Mutations in a minibinder against a DUF3598 domain-containing protein

The target is a DUF3598 domain-containing protein from Sphingomonadales; the sequence shown may be one domain of it.

Target sequence: MGNRAALEAAMPAMMLHEGWWDGWYRHYDADGALIDAHKVKTHCEFPDAGEWHYIQHNWLSWEDGRQATYEFGGRLEGERLFWATDRFSGHGWQTDEDTLMLKLDRLDVPGACYVEMINIAPDGQSRARTWQWFRDGAPWKRTLCDEERIPAP

Starting minibinder, the first incumbent: MKKLTFEEFVEITYEIAKKEGLSHEEFMILVYARANKIYKSLGPKGRVELSQIAFNYARKLYKENKKKKKLKKRR

The two are predicted to dock like this:
Amino acid sequence: MGNRAALEAAMPAMMLHEGWWDGWYRHYDADGALIDAHKVKTHCEFPDAGEWHYIQHNWLSWEDGRQATYEFGGRLEGERLFWATDRFSGHGWQTDEDTLMLKLDRLDVPGACYVEMINIAPDGQSRARTWQWFRDGAPWKRTLCDEERIPAP
Amino acid sequence: MKKLTFEEFVEITYEIAKKEGLSHEEFMILVYARANKIYKSLGPKGRVELSQIAFNYARKLYKENKKKKKLKKRR
Repeated sequence: MGNRAALEAAMPAMMLHEGWWDGWYRHYDADGALIDAHKVKTHCEFPDAGEWHYIQHNWLSWEDGRQATYEFGGRLEGERLFWATDRFSGHGWQTDEDTLMLKLDRLDVPGACYVEMINIAPDGQSRARTWQWFRDGAPWKRTLCDEERIPAP
Repeated sequence: MKKLTFEEFVEITYEIAKKEGLSHEEFMILVYARANKIYKSLGPKGRVELSQIAFNYARKLYKENKKKKKLKKRR
């Protein structure tokens, strides 16, 4: 069974996210105040063969002109996707037919981790990602990402 | 049957977490798992509000669990 077929069988909710997305990250402190906001373009890819079951590219940009680009892969083990990069590690799973959950340790931010829920609209054209951050075990801050599906560039 | 407010929904989940001995991280996972249908129907402002309420209860649980650890040490 190829990688795409294996992921589709184990985590069909993940397959709903295939393609290109454009949106905004908004970061909120403990009191609910907005502390940073930036654009994101996201590409979610499910290769049929090779090392990865899932590949994600993120293109981030800020109003002041700062940019960042990330690429990372995930491996399916059982019914969960696992990530292990130099910036973060953890896993994701589905809770129902169209909802994803992630738990990731942020190796690039000492003592930090987060829980993320990803919801996709019934028409598949928008999704919302909600992050709860913890630092040194304590609840810290939140991140909300809202994205719309776009055609492939 | 009355619909729960965001606060009431999160508080019920918090009481479950206390009874089950869950950590504040496990509590957040439980809130998300229980609230996913609510989150799907919310606009951005509603999602900020619900996430703030859930965050406030996670802090409450964290502080309570720390307090219990300190009391056990003193015994």

The structures and binding effects described here were all computed by structure-based prediction; none was measured.

1. The first mutant carried M28->N + Y32->N, both in the binder's helix 2. M28 had packed against the target's Q132 and F134, and Y32 against its M101, V115, M117 and T130. Predicted binding was weaker than the incumbent's, so the starting design stayed in place. N28 kept Q132 but lost F134, while N32 kept only M101 and M117. Asparagine is smaller and more polar than either original residue, which probably suited this largely greasy surface poorly. The two mutations were not separated.

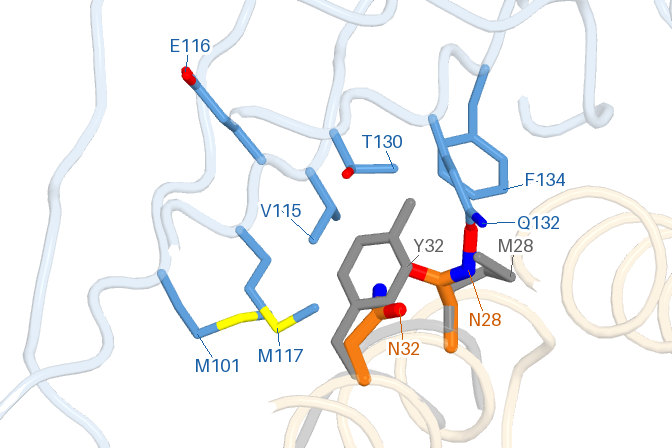
Close-up of Y32->N and M28->N, with the old side chains gray, the new ones orange and target residues including M101, M117, Q132 and F134 blue. Throughout, dashed lines are the polar contacts of just the one model drawn; the text follows the consensus of the predictions, so the two can differ.

2. The next mutant combined Y32->E in helix 2 with F55->Q in helix 3. Y32 had the contacts just described; F55 had lain against the target's A30, Q132, P139, W140 and R142. The pair was predicted to impair binding severely, and the incumbent was kept. Neither new side chain was placed dependably by the model, so there were no new contacts to interpret. A likely reason is that a charged group and a polar one had replaced two aromatic rings that covered hydrophobic target residues.

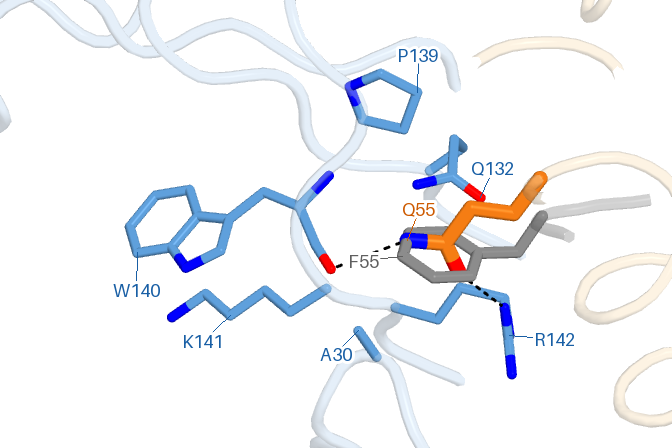
Close-up of F55->Q, with the target's A30, Q132, P139, W140, K141 and R142.

3. This mutant had I29->E + Y32->F in helix 2 and V48->D in helix 3. I29 had packed on the target's W93 and V115, and Y32 on M101, V115, M117 and T130. V48 had touched the target's Y28 and L144, with its backbone hydrogen-bonded to R142. Computed binding went up, and the mutant became the incumbent. E29 formed a salt bridge with the target's K103 and D48 one with R142, while F32 kept all of Y32's contacts and added E116 and Q132. The two new charge pairings may have helped, but the three mutations were never tested apart.

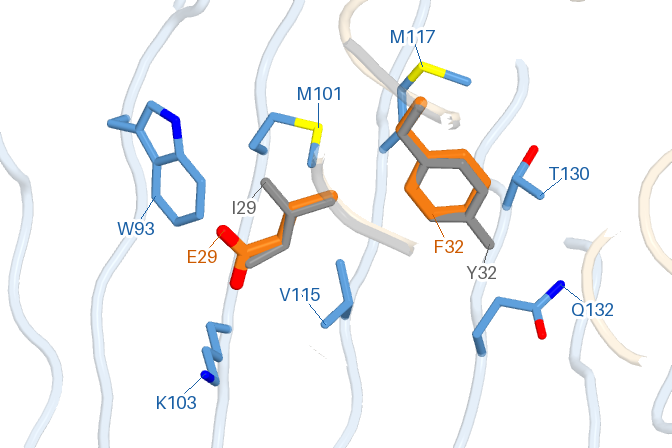
Close-up of Y32->F and I29->E, with target residues including W93, M101, K103, M117 and Q132.

4. M28->L was next, together with D48->Q. In this incumbent M28 packed on the target's Q132, while D48 touched Y28 and L144 and held R142 through both a backbone hydrogen bond and a salt bridge. The mutant was predicted to bind less well and was not carried forward. L28 gained a contact with F134, and Q48 retained everything except the salt bridge. Losing a negative charge beside the target's positive R142 is the plainest candidate reason, though the leucine may have contributed.

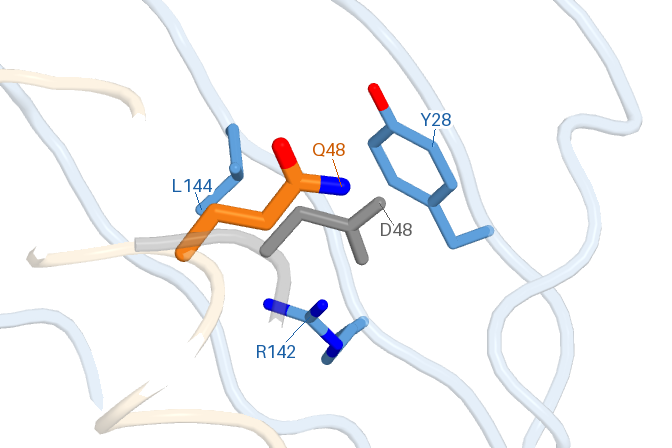
Close-up of D48->Q, with the target's Y28, R142 and L144.

5. A33->V in helix 2 was paired with S41->Y in the loop between helices 2 and 3. A33 had only grazed the target's T95, and S41 had made no lasting contact with the target. Predicted binding was stronger, and this mutant became the incumbent. V33 remained at the margin of T95, whereas Y41 packed on N119, I120, A121 and A128. The larger aromatic side chain probably helped by covering more of the target, but the valine was not ruled out as a contributor.

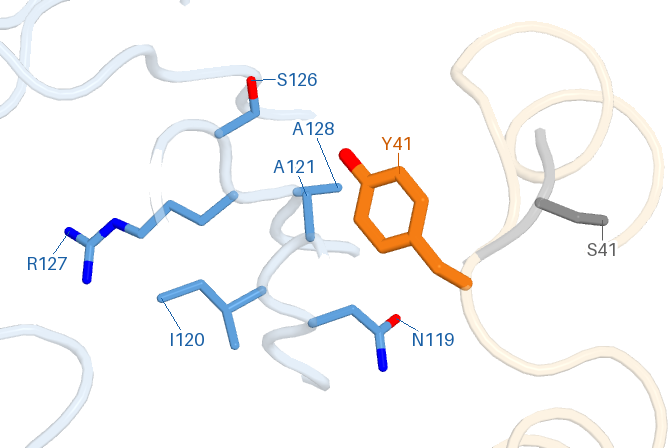
Close-up of S41->Y, with target residues including N119, I120, A121 and A128.

6. The mutations V31->A in helix 2 and K67->R in helix 3 came together. Neither original residue touched the target. Even so, the mutant was predicted to improve binding, and it replaced the incumbent. The new residues made no target contacts either. Elsewhere, M28 picked up F134 and F55 let go of Q132. These small shifts do not explain the gain, and its cause remains open.

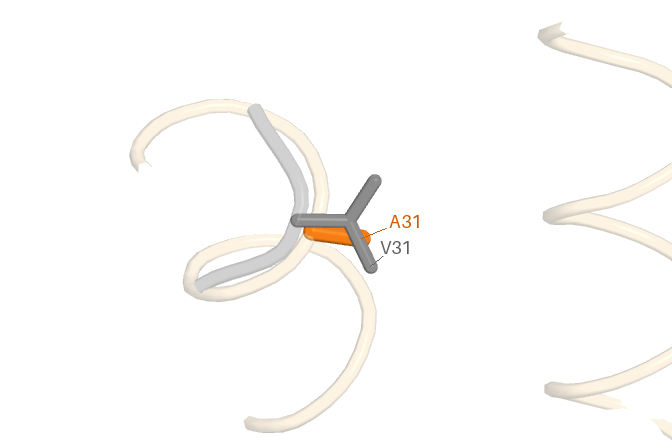
Close-up of V31->A, where no target residue is close enough to be drawn.

7. Asparagine returned at position 28 in M28->N + Q52->D. M28 now packed on the target's Q132 and F134. Q52, in helix 3, hydrogen-bonded through its side chain to the backbones of A30 and G32 and also to R142, against which it packed. Computed binding went down, and the incumbent held. D52 gave up those hydrogen bonds but formed a salt bridge with R142; N28 still reached both of M28's partners. The polar N28 is a plausible culprit, as it was in trial 1, yet in neither trial was it tested alone.

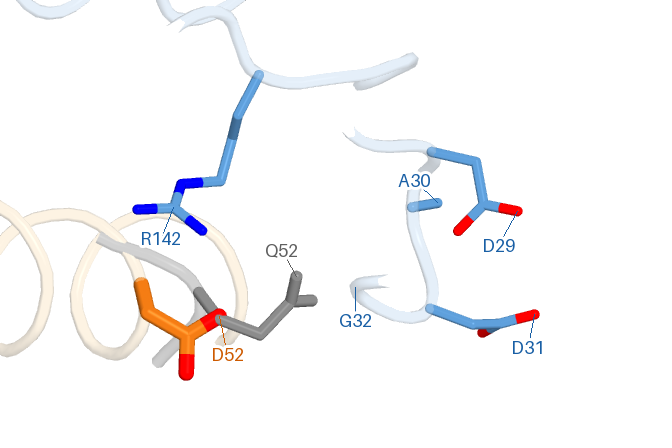
Close-up of Q52->D, with target residues including A30, G32 and R142.

8. This triple mutant had M28->K + Y39->H in helix 2 and R59->K in helix 3. M28 packed on the target's Q132 and F134, Y39 on M117, and R59 on P139. The combination was predicted to weaken binding greatly, so it was dropped. K28 and K59 kept the contacts of the residues they replaced, but H39 no longer had a stable one. One possible reason is that K28 put a positive charge against a partly hydrophobic patch; the trial cannot divide the loss among the three mutations.

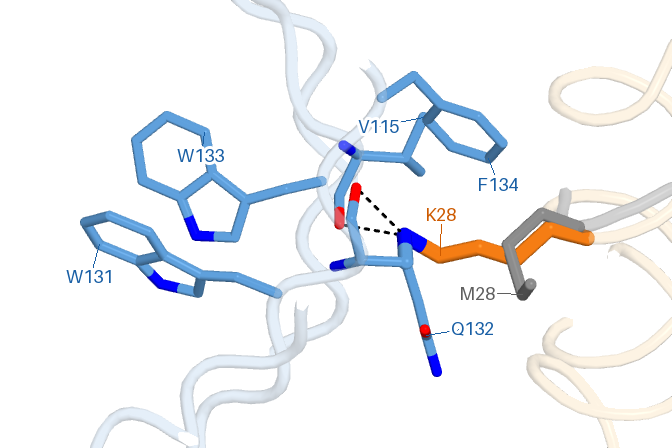
Close-up of M28->K, with target residues including V115, Q132 and F134.

9. H24->G and R34->V both fell in helix 2. H24 had packed on the target's F134 and P139, and its side chain had hydrogen-bonded to the backbone of G137. R34 had no target contact. The mutant was predicted to bind better and became the incumbent. G24 merely grazed F134, and V34 touched nothing on the target. Nearby, E25 gained K103 and C113 and M28 gained V115, while N36 and Y39 lost contacts with M117. The contacts do not account clearly for the gain, but H24's interactions were evidently not essential in this pairing.

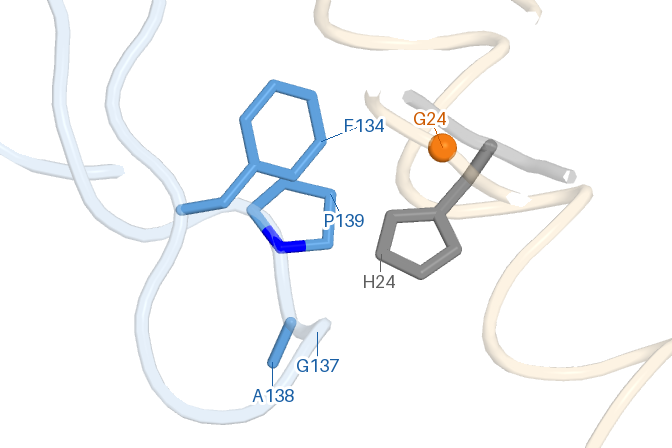
Close-up of H24->G, with the target's F134, G137, A138 and P139.

10. Two loop mutations, Y41->L + L42->V, were joined by R59->F in helix 3. Y41 packed on the target's I120, A121 and P122, and L42 on M117. R59 packed on P139, hydrogen-bonded through its side chain to the backbone of A30, and formed a salt bridge with D31. Predicted binding was essentially unchanged, and the incumbent stayed. L41 and V42 had no lasting target contacts, and F59 kept only P139. N36 and Y39 regained M117, which may have offset part of the loss.

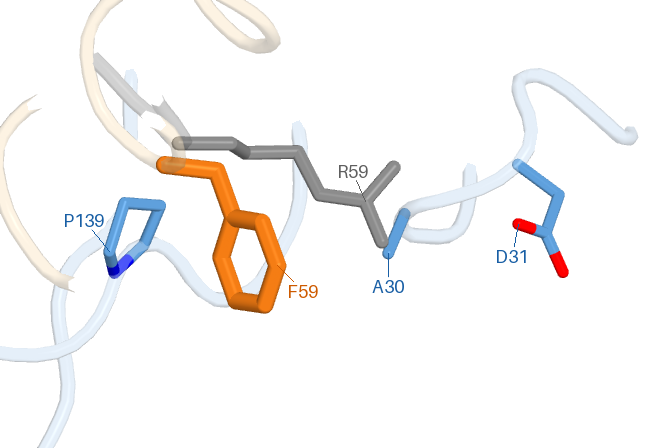
Close-up of R59->F, with the target's A30, D31 and P139.

11. The mutant K37->R + S51->Y + Y62->V changed helix 2 once and helix 3 twice. K37 had skimmed the target's D96 and E97. S51 had a backbone hydrogen bond to Q132 and another hydrogen bond to R142, while Y62 packed on G137, A138 and P139. Computed binding fell sharply, and the mutant was rejected. R37 only skimmed T95, Y51 packed on M117 and T130 without either of S51's hydrogen bonds, and V62 was left with slight contact at G137 and P139. Bulk at position 51 may have disturbed a close fit, but losing Y62's ring could also have mattered.

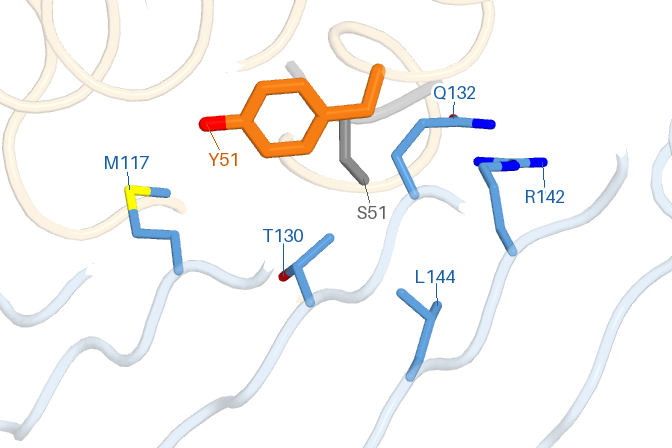
Close-up of S51->Y, with target residues including M117, T130, Q132 and R142.

12. L42->F in the loop came with Q52->R in helix 3. L42 packed on the target's M117; Q52 packed on R142 and hydrogen-bonded to it. The result was no appreciable change in predicted binding, and the incumbent was retained. F42 kept M117 and added N119, whereas R52 had only marginal contact with R142. The extra aromatic contact may have balanced the loss caused by placing two positive charges near each other.

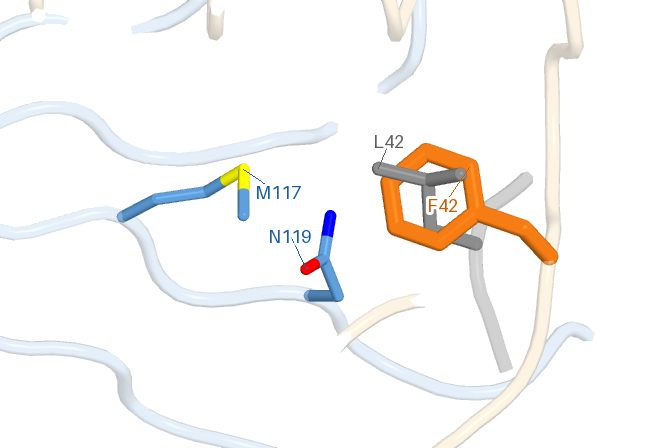
Close-up of L42->F, with the target's M117 and N119.

13. V33->A reversed an earlier mutation and was combined with Y41->N. V33 packed on the target's M101, and Y41 on I120, A121 and P122. Computed binding held level, so the incumbent was not replaced. A33 lost its target contact and N41 kept only P122. Apparently these peripheral contacts could be trimmed together at little predicted cost, even though tyrosine had arrived at position 41 in an improved pair.

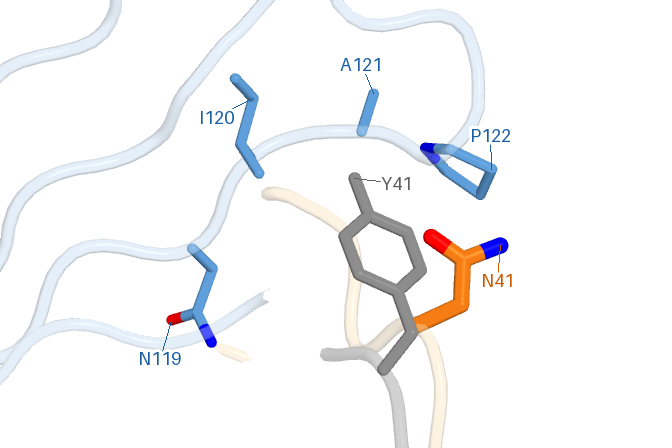
Close-up of Y41->N, with the target's N119, I120, A121 and P122.

14. L42->Y was tried with S51->W. L42 packed on the target's M117, and S51 had its backbone hydrogen bond to Q132 and its other hydrogen bond to R142. Predicted binding was much weaker, and the incumbent remained. Y42 only brushed M117 and N119; W51 packed on Q132 and R142 and hydrogen-bonded to Q132. As with tyrosine in trial 11, a large ring at position 51 may have been too bulky, although Y42 could have added to the loss.

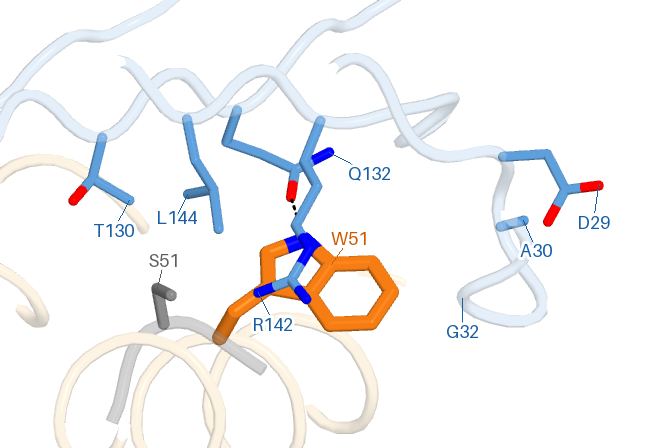
Close-up of S51->W, with target residues including A30, T130, Q132 and R142.

15. N36->I sits near the end of helix 2 and K40->N in the loop after it. N36 packed on the target's E97 and T99 and hydrogen-bonded to T99 and N119, while K40 scarcely met E97. The pair left predicted binding about where it was, and the incumbent was kept. I36 lost the hydrogen bonds but added packing on M117, and N40 packed on E97. Greasy contact may have compensated for the lost polar ones.

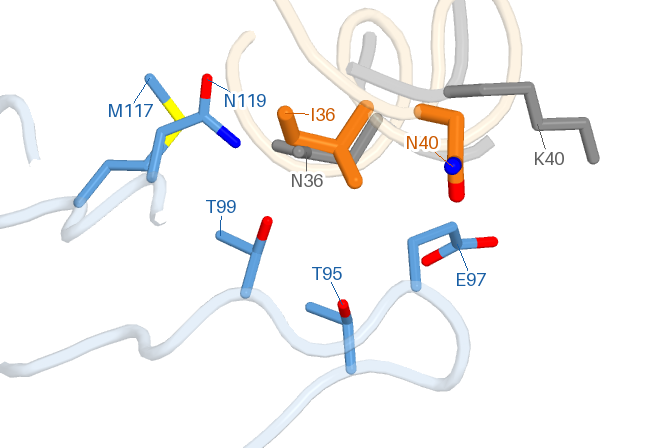
Close-up of N36->I and K40->N, with target residues including E97, T99, M117 and N119.

16. M28->Q + F32->M altered two neighbors on the same face of helix 2. M28 packed on the target's V115, Q132 and F134, and F32 on M101, M117, T130 and Q132. The mutant was predicted to impair binding, and it was not adopted. Q28 lost V115, while M32 kept every one of F32's partners. More polarity at position 28 and a missing ring at position 32 are both reasonable explanations, and the trial cannot choose between them.

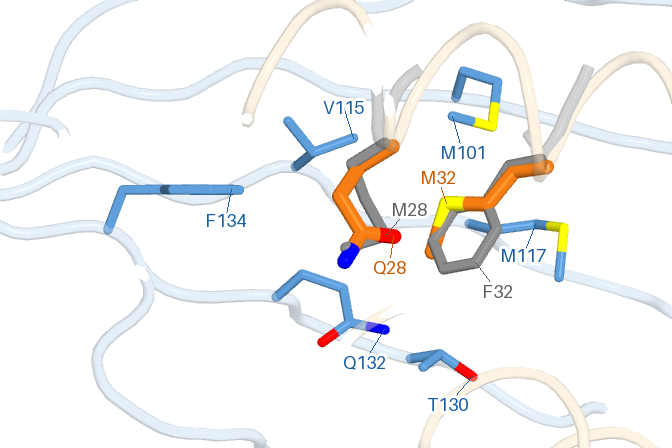
Close-up of F32->M and M28->Q, with target residues including M101, V115, M117, Q132 and F134.

17. E29->Q, Y41->H and D48->A were made together. E29 packed on the target's W93, Y41 on I120, A121 and P122, and D48 made slight contact with R142 and L144. Computed binding dropped by a large margin, and the incumbent stood. Q29 touched W93, M101 and V115, H41 had no stable contact, and A48 formed a backbone hydrogen bond to R142. Removing two negative charges near the target's K103 and R142 may explain the drop better than the lost Y41 contacts, since trial 10 lost those without a net penalty.

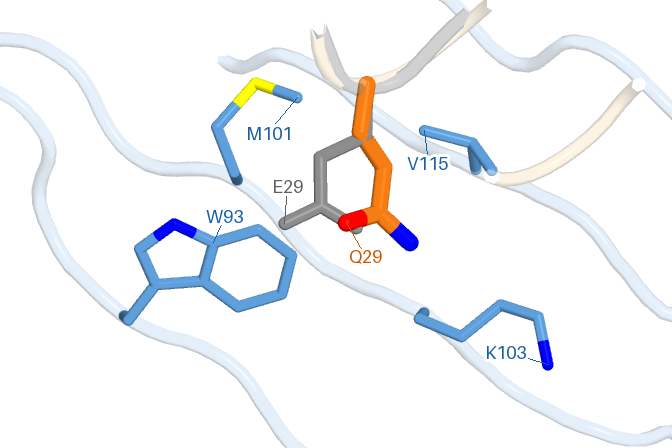
Close-up of E29->Q, with the target's W93, M101, K103 and V115.

The overall best design was therefore the mutant from trial 9, predicted to bind far better than the start. It carries H24->G, I29->E, V31->A, Y32->F, A33->V, R34->V, S41->Y, V48->D and K67->R: MKKLTFEEFVEITYEIAKKEGLSGEEFMELAFVVANKIYKYLGPKGRDELSQIAFNYARKLYKENKRKKKLKKRR

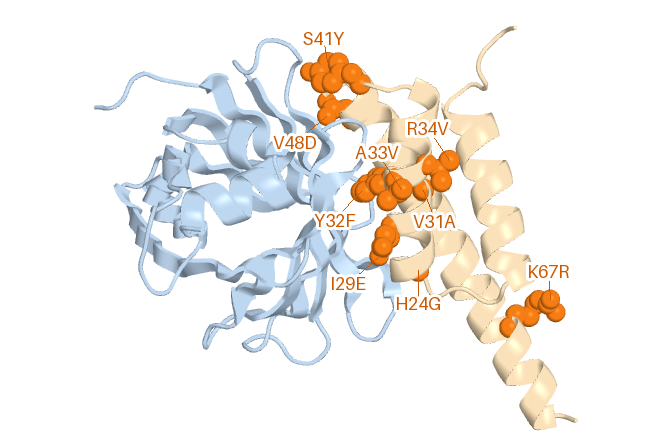
The whole final complex, with the target pale blue, the binder pale orange and the side chains that differ from the start shown as orange spheres.

What this target wants from a binder

The predictions favor a greasy center on helix 2. Position 28 is best left as methionine: asparagine, leucine, lysine and glutamine all appeared in weaker mutants, though never alone. Position 32 favors an aromatic residue, with phenylalanine in the best design, against the target's M101, M117, T130 and Q132. On helix 3, F55 spans A30, P139, W140 and R142, and its one replacement, by glutamine, came in a much weaker pair.

Around that center, negative charge suits positions 29 and 48, near the target's K103 and R142. Position 51 should stay small, since both large aromatic replacements accompanied steep predicted losses. Y62 is worth keeping as a precaution, because its only replacement shared a trial with one of them.

The edge is more forgiving. Positions 33, 36, 41, 42, 52 and 59 each accepted at least one change without a net predicted loss, though always in combination, so tolerance there is not unlimited. The things to avoid are polar or positively charged residues at position 28, negative charge at position 32, and bulk at position 51. The gains that came with mutations away from the target remain unexplained and should not be turned into rules.